Biochemist: The target is a YceI family protein from Comamonadaceae: MTQTLALLSAAALGCSLAPAAWAQQNLLAQHSRIEFTFEQLGVPVTGHFKAFEGEIALKLDELPASRLRLDVDTGSATLGDAQTDAELRKAAWFDTAAFPKARFALDKLQATGKNEYQAHGTLTIKNISHPVQAPVRLEAANGHAMARGSFTIERLSYQVGSGEWSDTSVVANPVRVQFQLAIEGLNPAQ

The starting nanobody, numbered sequentially like the target, is: QVQLVESGGGLVQAGGSLRLSCAASGFTPSISAMYWYRQAPGKEREWVAAIIWSDGYTRYADSVKGRFTISRDNAKNTVYLQMNSLKPEDTAVYYCNVLQASPRRLGRFYWGQGTQVTVSA

Computed backbone of the complex, before any changes:
Amino acid sequence: MTQTLALLSAAALGCSLAPAAWAQQNLLAQHSRIEFTFEQLGVPVTGHFKAFEGEIALKLDELPASRLRLDVDTGSATLGDAQTDAELRKAAWFDTAAFPKARFALDKLQATGKNEYQAHGTLTIKNISHPVQAPVRLEAANGHAMARGSFTIERLSYQVGSGEWSDTSVVANPVRVQFQLAIEGLNPAQ
Amino acid sequence: QVQLVESGGGLVQAGGSLRLSCAASGFTPSISAMYWYRQAPGKEREWVAAIIWSDGYTRYADSVKGRFTISRDNAKNTVYLQMNSLKPEDTAVYYCNVLQASPRRLGRFYWGQGTQVTVSA
Repeated sequence: MTQTLALLSAAALGCSLAPAAWAQQNLLAQHSRIEFTFEQLGVPVTGHFKAFEGEIALKLDELPASRLRLDVDTGSATLGDAQTDAELRKAAWFDTAAFPKARFALDKLQATGKNEYQAHGTLTIKNISHPVQAPVRLEAANGHAMARGSFTIERLSYQVGSGEWSDTSVVANPVRVQFQLAIEGLNPAQ
Repeated sequence: QVQLVESGGGLVQAGGSLRLSCAASGFTPSISAMYWYRQAPGKEREWVAAIIWSDGYTRYADSVKGRFTISRDNAKNTVYLQMNSLKPEDTAVYYCNVLQASPRRLGRFYWGQGTQVTVSA
């Protein structure tokens, strides 16, 4: 906690030690990854998002005070194929012109073991919101904490892959989302 | 490359039958779904029937259920559409197409050139 303390000794000091420059928690996007995997005709296909950002204030010693919001740039979805990436931006998929961001907002974080949690949140895609939950494991990493987890969504409940793409016998409805988030300023329990 | 050639169209009286064929090449059957679509003059193309190549699972549009049957012959790489109890509203160009999966991209549709079916009153 870096505070320029100057304050107190003159007695008439202004207040504060604000306690504090708070230890900031920052998402290190360049060390983070959000992947999605779906099946088409039994063939698994994995893509990822190139761009996302987060506002993170996790309080592991006071879980109800924890806050987290991730904004994912839907136009950054990629399988490494330009034609596919363009298709994912269209109205039948993410409709990125109308809905440039998908959002996860943490509602509740519950401890389930040492450095293990159940995260409950709200995922919004295409302005459609559903609750999601995921087991999350924290590990200390070089200079940050890594939060890892996964959860499954039903893509059609968000109208992702509608129209001719809605045939779930061809493109499966379940999509597995895997994440690893590098968070500076977060300290997992020893 | 995927190639699809439809055949078997023609003129038939209402209540009659036709069997369409779609000879396919350059695809990987185990990761493909095959389709019949049709397009009447002045109308949008509409889905008719589908079959998953690997397990033979079939689906039909409500307008053709009980009258049309989609099938495939693995040895000939051919998809069929048996059309029974034909009605004038079945008049259209019928297209075969395939969707083929890929681990590295969203699957893409490949279309045939179509075959004309005309059902006279």

Structural biologist: All structures and binding changes here come from computational prediction, with no laboratory measurement.

Biochemist: The first step is Ser54Arg, in the nanobody's CDR2, where serine makes no lasting contact. What happens?

Structural biologist: It is predicted to improve binding and becomes the working design. Arginine only grazes target Leu41, so its longer reach may help, though that contact explains little.

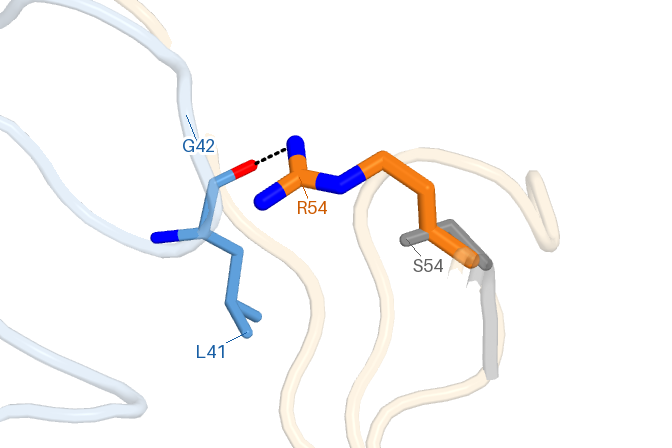
Ser54Arg near target Leu41 and Gly42, with the old side chain gray, the new one orange and target residues blue. In every panel, a dashed line is a polar contact in that particular model; a bond that most other predictions lack is treated as absent in the text.

Biochemist: What about Ala101Tyr? This CDR3 alanine nestles against target Gln40, Leu41 and Val43.

Structural biologist: The predicted effect is negative. Tyrosine loses Val43. Nanobody Tyr35 gains a hydrogen bond to target Asp167, but nanobody Ala33 and Ile52 leave Leu41, and Tyr57 leaves target Ser169. The ring probably shifts how the nanobody sits.

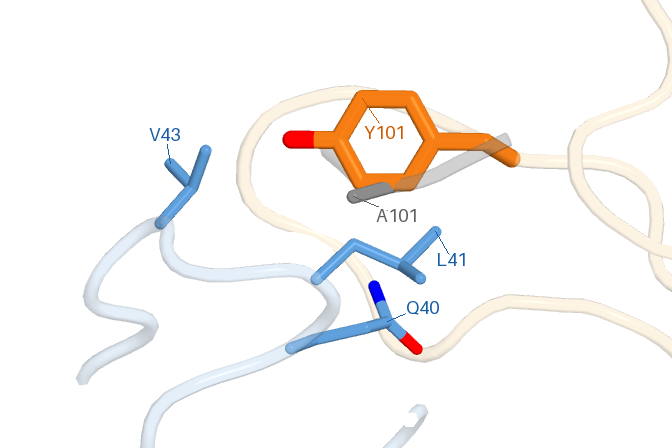
Ala101Tyr with target Gln40, Leu41 and Val43.

Biochemist: And Arg104Leu, where the CDR3 arginine just brushes target Leu79 and Asp81?

Structural biologist: Predicted binding is essentially unchanged, so arginine stays. Leucine makes the same faint contacts, suggesting that the charge matters little here.

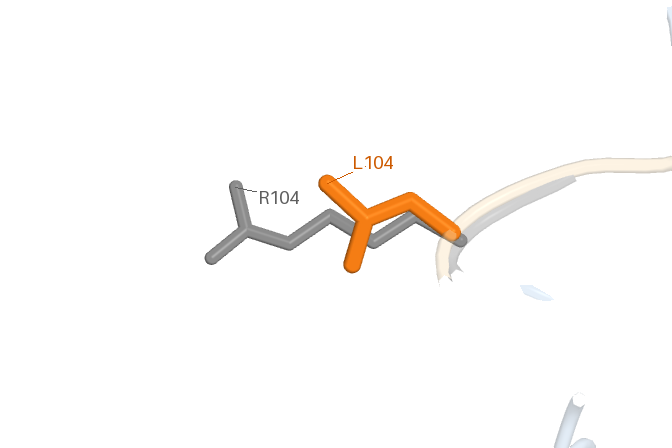
Arg104Leu, with no target residue close enough to show.

Biochemist: Pro103, in CDR3, rests against target Val43. How does Pro103Phe fare?

Structural biologist: It underperforms badly in silico. Phenylalanine still meets Val43, but nanobody Arg105 loses a salt bridge to target Asp81. The bulky ring may displace the loop.

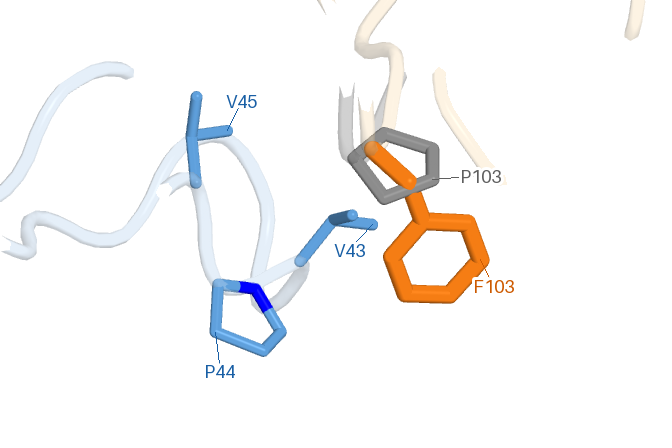
Pro103Phe with target Val43, Pro44 and Val45.

Biochemist: What does Ala101Val do, at the alanine beside target Gln40, Leu41 and Val43?

Structural biologist: It is neutral in silico and isn't kept. Both Val101 and Pro103 lose Val43, while nanobody Ala33 trades Leu41 for target Val170 and Tyr35 hydrogen-bonds to target Asp167. The gains and losses may cancel.

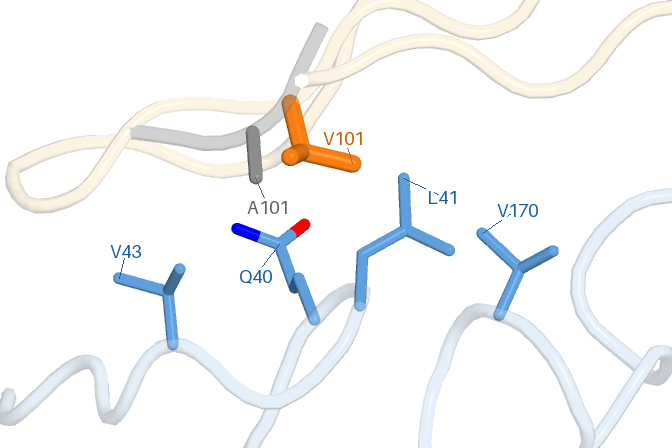
Ala101Val with target Gln40, Leu41, Val43 and Val170.

Biochemist: Next is Ile31Arg/Arg104Leu/Gly107Pro/Phe109Arg. On the target, CDR1's Ile31 touches Val43, Arg104 skims Leu79 and Asp81, Gly107's backbone hydrogen-bonds to Gln40, and Phe109 lies against Glu164 and Trp165.

Structural biologist: The combination is expected to enhance affinity, and all four enter the working design. Arg31 and Leu104 keep their predecessors' contacts. Pro107 gives up the hydrogen bond but sits against Gln40 and Trp165, which nanobody Leu106 no longer touches. Arg109 forms a salt bridge with Glu164. Charge pairing and a stiffer CDR3 could both help, but no single substitution can be credited.

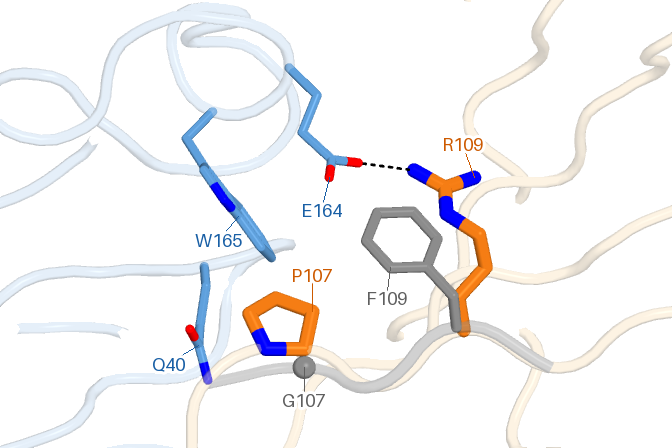
Gly107Pro and Phe109Arg with target Gln40, Glu164 and Trp165.

Biochemist: What about Arg31Lys/Leu99Tyr/Pro103Leu/Pro107Asp? Arg31 and Pro103 touch target Val43, Leu99 grazes target Leu41 and Val170, and Pro107 meets target Gln40 and Trp165.

Structural biologist: This is predicted to impair binding severely, leaving no reliable placement of the nanobody. Removing two prolines might loosen CDR3, but the causes can't be separated.

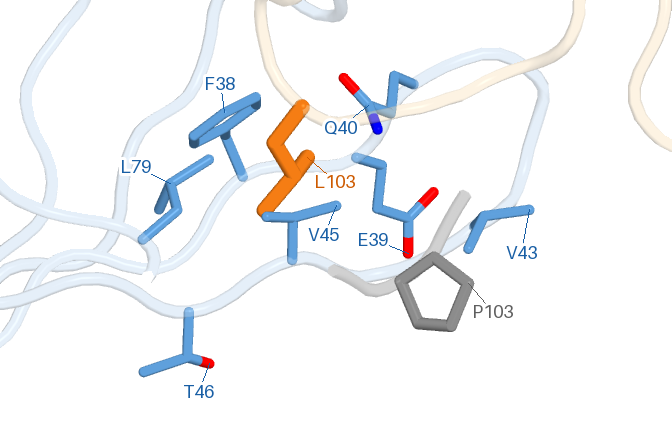
Pro103Leu, overlaid on the earlier pose, with target residues including Val43, Val45 and Leu79.

Biochemist: Leu106, in CDR3, sits among target Phe38, Thr84, Glu87, Leu88 and Trp93, and its backbone hydrogen-bonds to Thr84. How does Leu106Val do?

Structural biologist: The predicted effect is strongly negative, and the binding arrangement becomes uncertain. Valine is also hydrophobic, but probably too short to fill this largely nonpolar pocket.

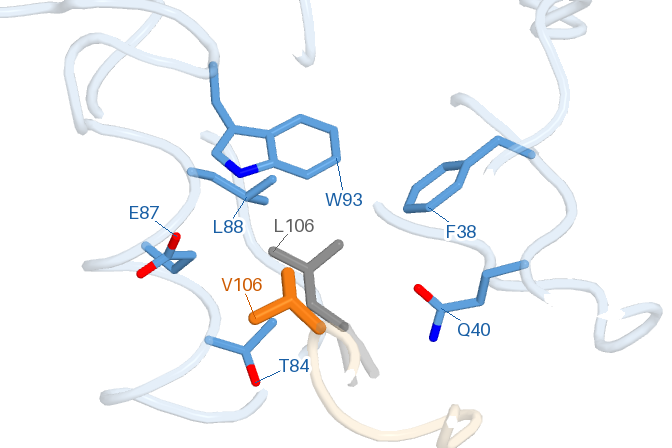
Leu106Val with target residues including Phe38, Leu88 and Trp93.

Biochemist: And Arg105Asn? The arginine lies against target Asp81, with a backbone hydrogen bond to target Gln40.

Structural biologist: It is expected to reduce affinity sharply. Asparagine keeps both interactions and adds target Thr84, so the contacts don't explain the drop. Lost charge or reach may contribute.

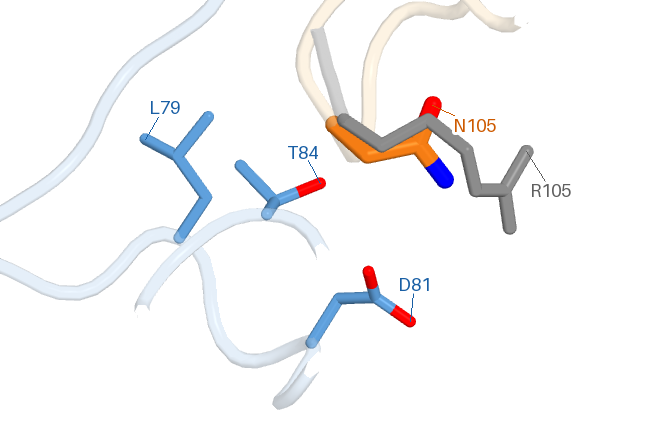
Arg105Asn with target Leu79, Asp81 and Thr84.

Biochemist: What does Arg105Gln do at that same contact with Gln40 and Asp81?

Structural biologist: It underperforms in silico, though less than asparagine. Both interactions again persist. Glutamine is a carbon longer, which hints that reach matters.

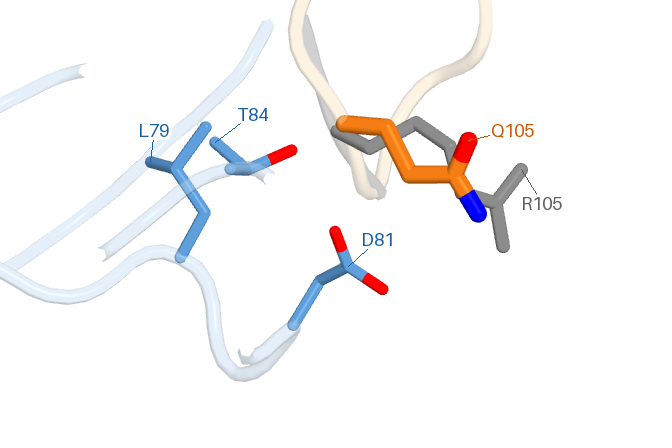
Arg105Gln with target Leu79, Asp81 and Thr84.

Biochemist: How about Pro103Ala, replacing the proline against target Val43?

Structural biologist: Predicted binding holds steady, and proline stays. Alanine lightly touches target Val43, Pro44 and Val45, while nanobody Leu99 settles against target Val170. Given the phenylalanine result, compactness seems more important than proline's rigidity.

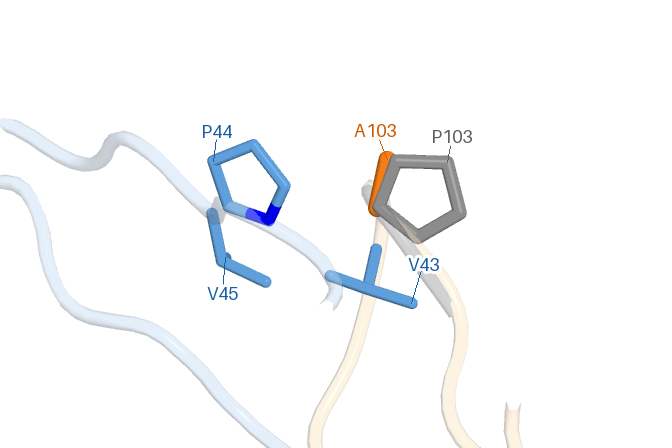
Pro103Ala with target Val43, Pro44 and Val45.

Biochemist: What does Leu106Asn do, in the pocket lined by target Phe38, Leu88 and Trp93?

Structural biologist: It is predicted to impair binding greatly, with no trustworthy complex emerging. Asparagine resembles leucine in shape, but burying its polar amide is probably costly. With valine, this suggests the pocket needs both reach and hydrophobicity.

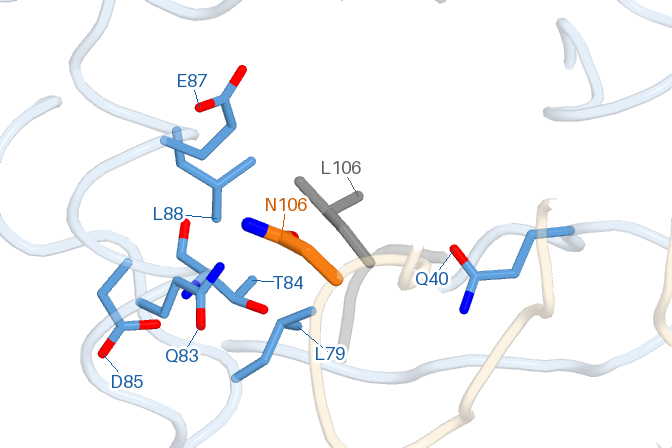
Leu106Asn, overlaid on the earlier pose, with target residues including Thr84, Glu87 and Leu88.

Biochemist: Now Arg59Pro/Leu99Asp/Ser102Leu/Arg105Asn. On the target, CDR2's Arg59 forms a salt bridge with Asp167, Leu99 skims Leu41 and Val170, Ser102 and Arg105 make backbone hydrogen bonds to Gln40, and Arg105 touches Asp81.

Structural biologist: The set underperforms heavily in silico, and its position on the target is unresolved. Arg105Asn alone is already very unfavorable, so the others can't be judged, although proline cannot make the salt bridge.

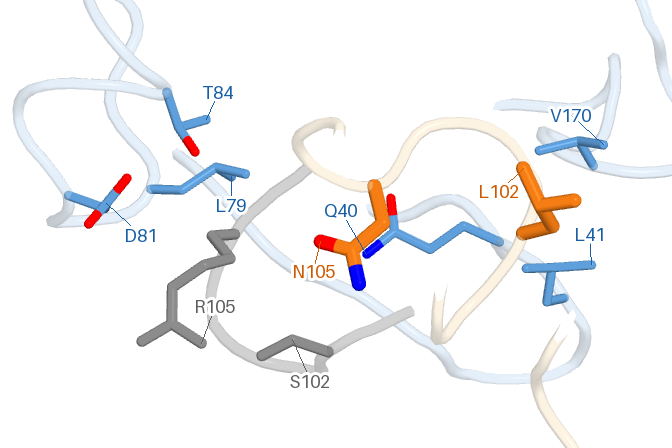
Arg105Asn and Ser102Leu, overlaid on the earlier pose, with target residues including Gln40, Leu41 and Asp81.

Biochemist: Tyr57, in CDR2, leans on target Ser169. What happens with Tyr57Ser?

Structural biologist: The predicted effect is positive, and it joins the working design. Ser57 makes no lasting contact, but nanobody Arg59 now hydrogen-bonds to Ser169. Removing the ring may give the arginine room.

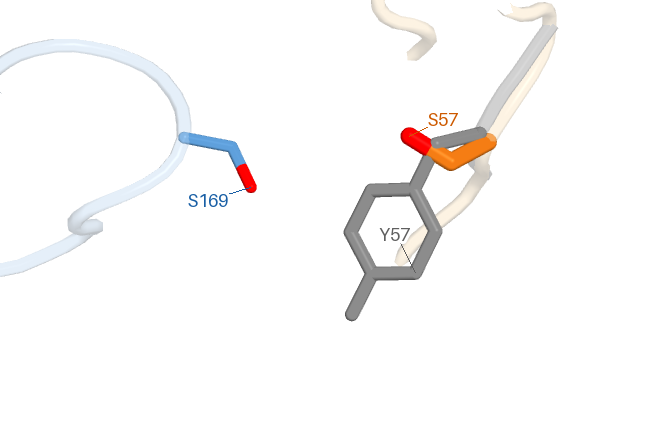
Tyr57Ser with target Ser169.

Biochemist: And Ala101Ile, again beside target Gln40, Leu41 and Val43?

Structural biologist: It is expected to reduce affinity drastically, and no dependable pose is found. Space seems limited, with valine tolerated and larger residues disfavored. Size alone isn't the explanation, since tyrosine does less harm in an earlier design.

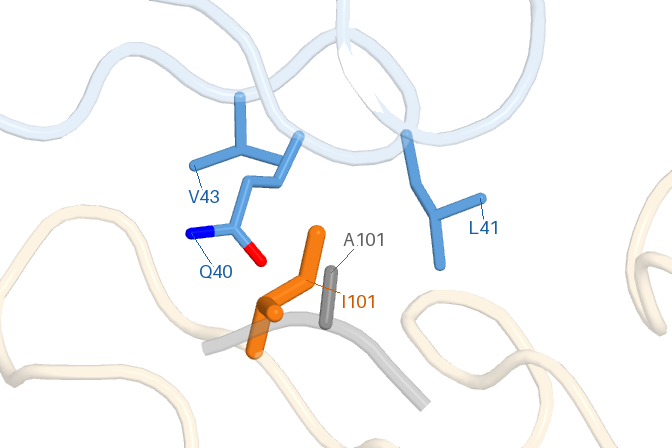
Ala101Ile with target Gln40, Leu41 and Val43.

Biochemist: What about Arg105Tyr? Arginine now has a salt bridge to target Asp81, besides its backbone bond to target Gln40.

Structural biologist: The predicted effect is negligible, so arginine remains. Tyrosine keeps the backbone bond and touches Asp81 without a salt bridge, while nanobody Arg108 loses its hydrogen bond to target Gln83. Charge therefore seems dispensable here; a large side chain may be what the two amides lack.

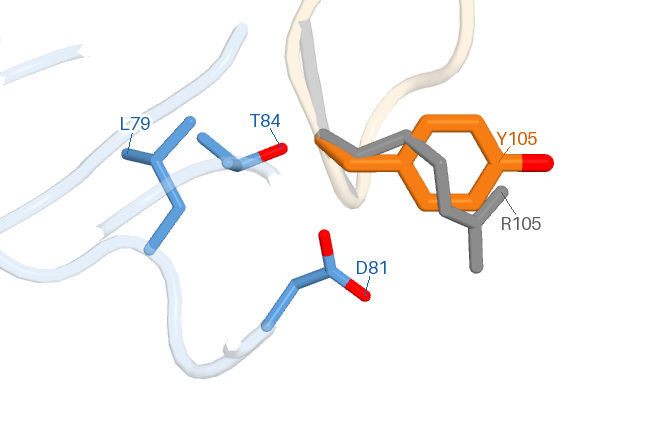
Arg105Tyr with target Leu79, Asp81 and Thr84.

Biochemist: Arg108, in CDR3, forms a salt bridge with target Asp81 and a hydrogen bond with Gln83. How does Arg108Leu fare?

Structural biologist: It is predicted to impair binding. Leucine merely brushes Gln83 and can make neither polar interaction, which likely accounts for the loss.

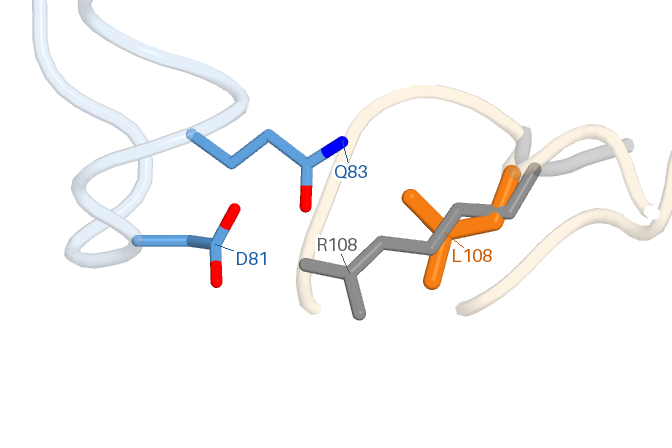
Arg108Leu with target Asp81 and Gln83.

Biochemist: And Arg31Ile/Arg54Ser/Leu104Ser/Arg109Ser? On the target, Arg31 touches Val43, Arg54 now lies against Leu41 and hydrogen-bonds to its backbone, Leu104 grazes Val45, Leu79 and Asp81, and Arg109 pairs with Glu164.

Structural biologist: The predicted effect is strongly negative. Ile31 keeps Val43 and Ser104 stays peripheral, but Ser54 and Ser109 lose steady contact. Nanobody Arg59 loses its bond to target Ser169, and Leu106 slips from target Phe38 and Leu88 toward Trp165, while Leu99 gains Val170. Losing the arginine interactions and unseating Leu106 plausibly both matter, though no substitution is isolated.

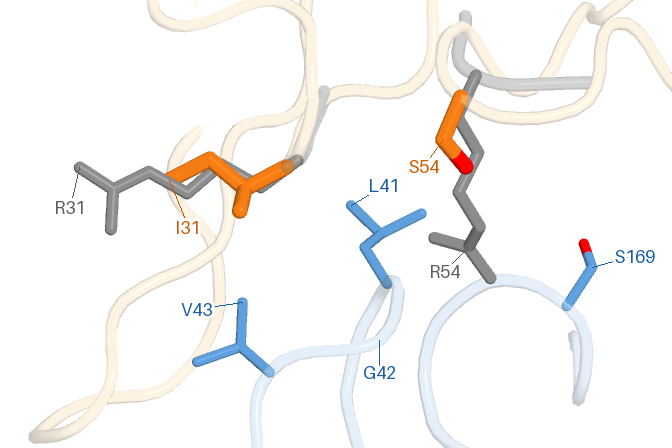
Arg31Ile and Arg54Ser with target Leu41, Gly42, Val43 and Ser169.

Biochemist: Which design comes out best?

Structural biologist: The one carrying Ile31Arg/Ser54Arg/Tyr57Ser/Arg104Leu/Gly107Pro/Phe109Arg. It far outperforms the start in silico, with a confidently predicted interface: QVQLVESGGGLVQAGGSLRLSCAASGFTPSRSAMYWYRQAPGKEREWVAAIIWRDGSTRYADSVKGRFTISRDNAKNTVYLQMNSLKPEDTAVYYCNVLQASPLRLPRRYWGQGTQVTVSA

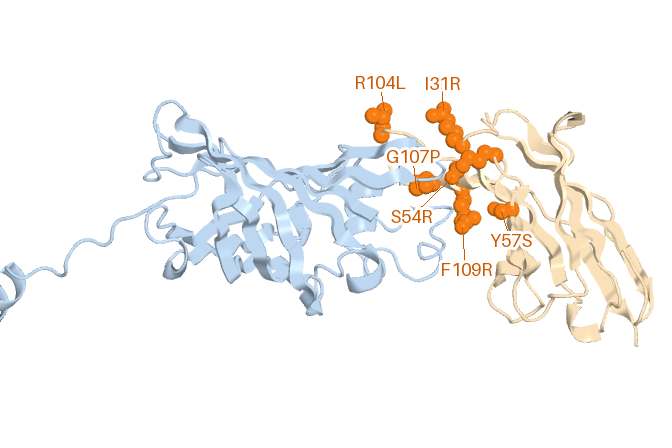
The final complex, target pale blue and nanobody pale orange, with side chains that differ from the start as orange spheres.

Biochemist: So what does this target want from a binder?

Structural biologist: The predictions favor a CDR3 that places Leu106 in the pocket of target Phe38, Leu88 and Trp93, with backbone hydrogen bonds from positions 102 and 105 to target Gln40. Nanobody positions 101 and 103, near target Val43, suit compact residues. Position 105 suits arginine or tyrosine, while 104 accepts arginine or leucine.

Around that core, the favored design pairs nanobody arginines 59, 108 and 109 with target Asp167, Asp81 and Glu164, and sets Pro107 against target Trp165, though of these only Arg108 is tested alone. In CDR2, arginine at 54 reaches target Leu41, and serine is preferred to tyrosine at 57.

The predictions argue against shorter or polar residues at 106, bulk at 101 or 103, amides at 105, and giving up the polar contacts at 108.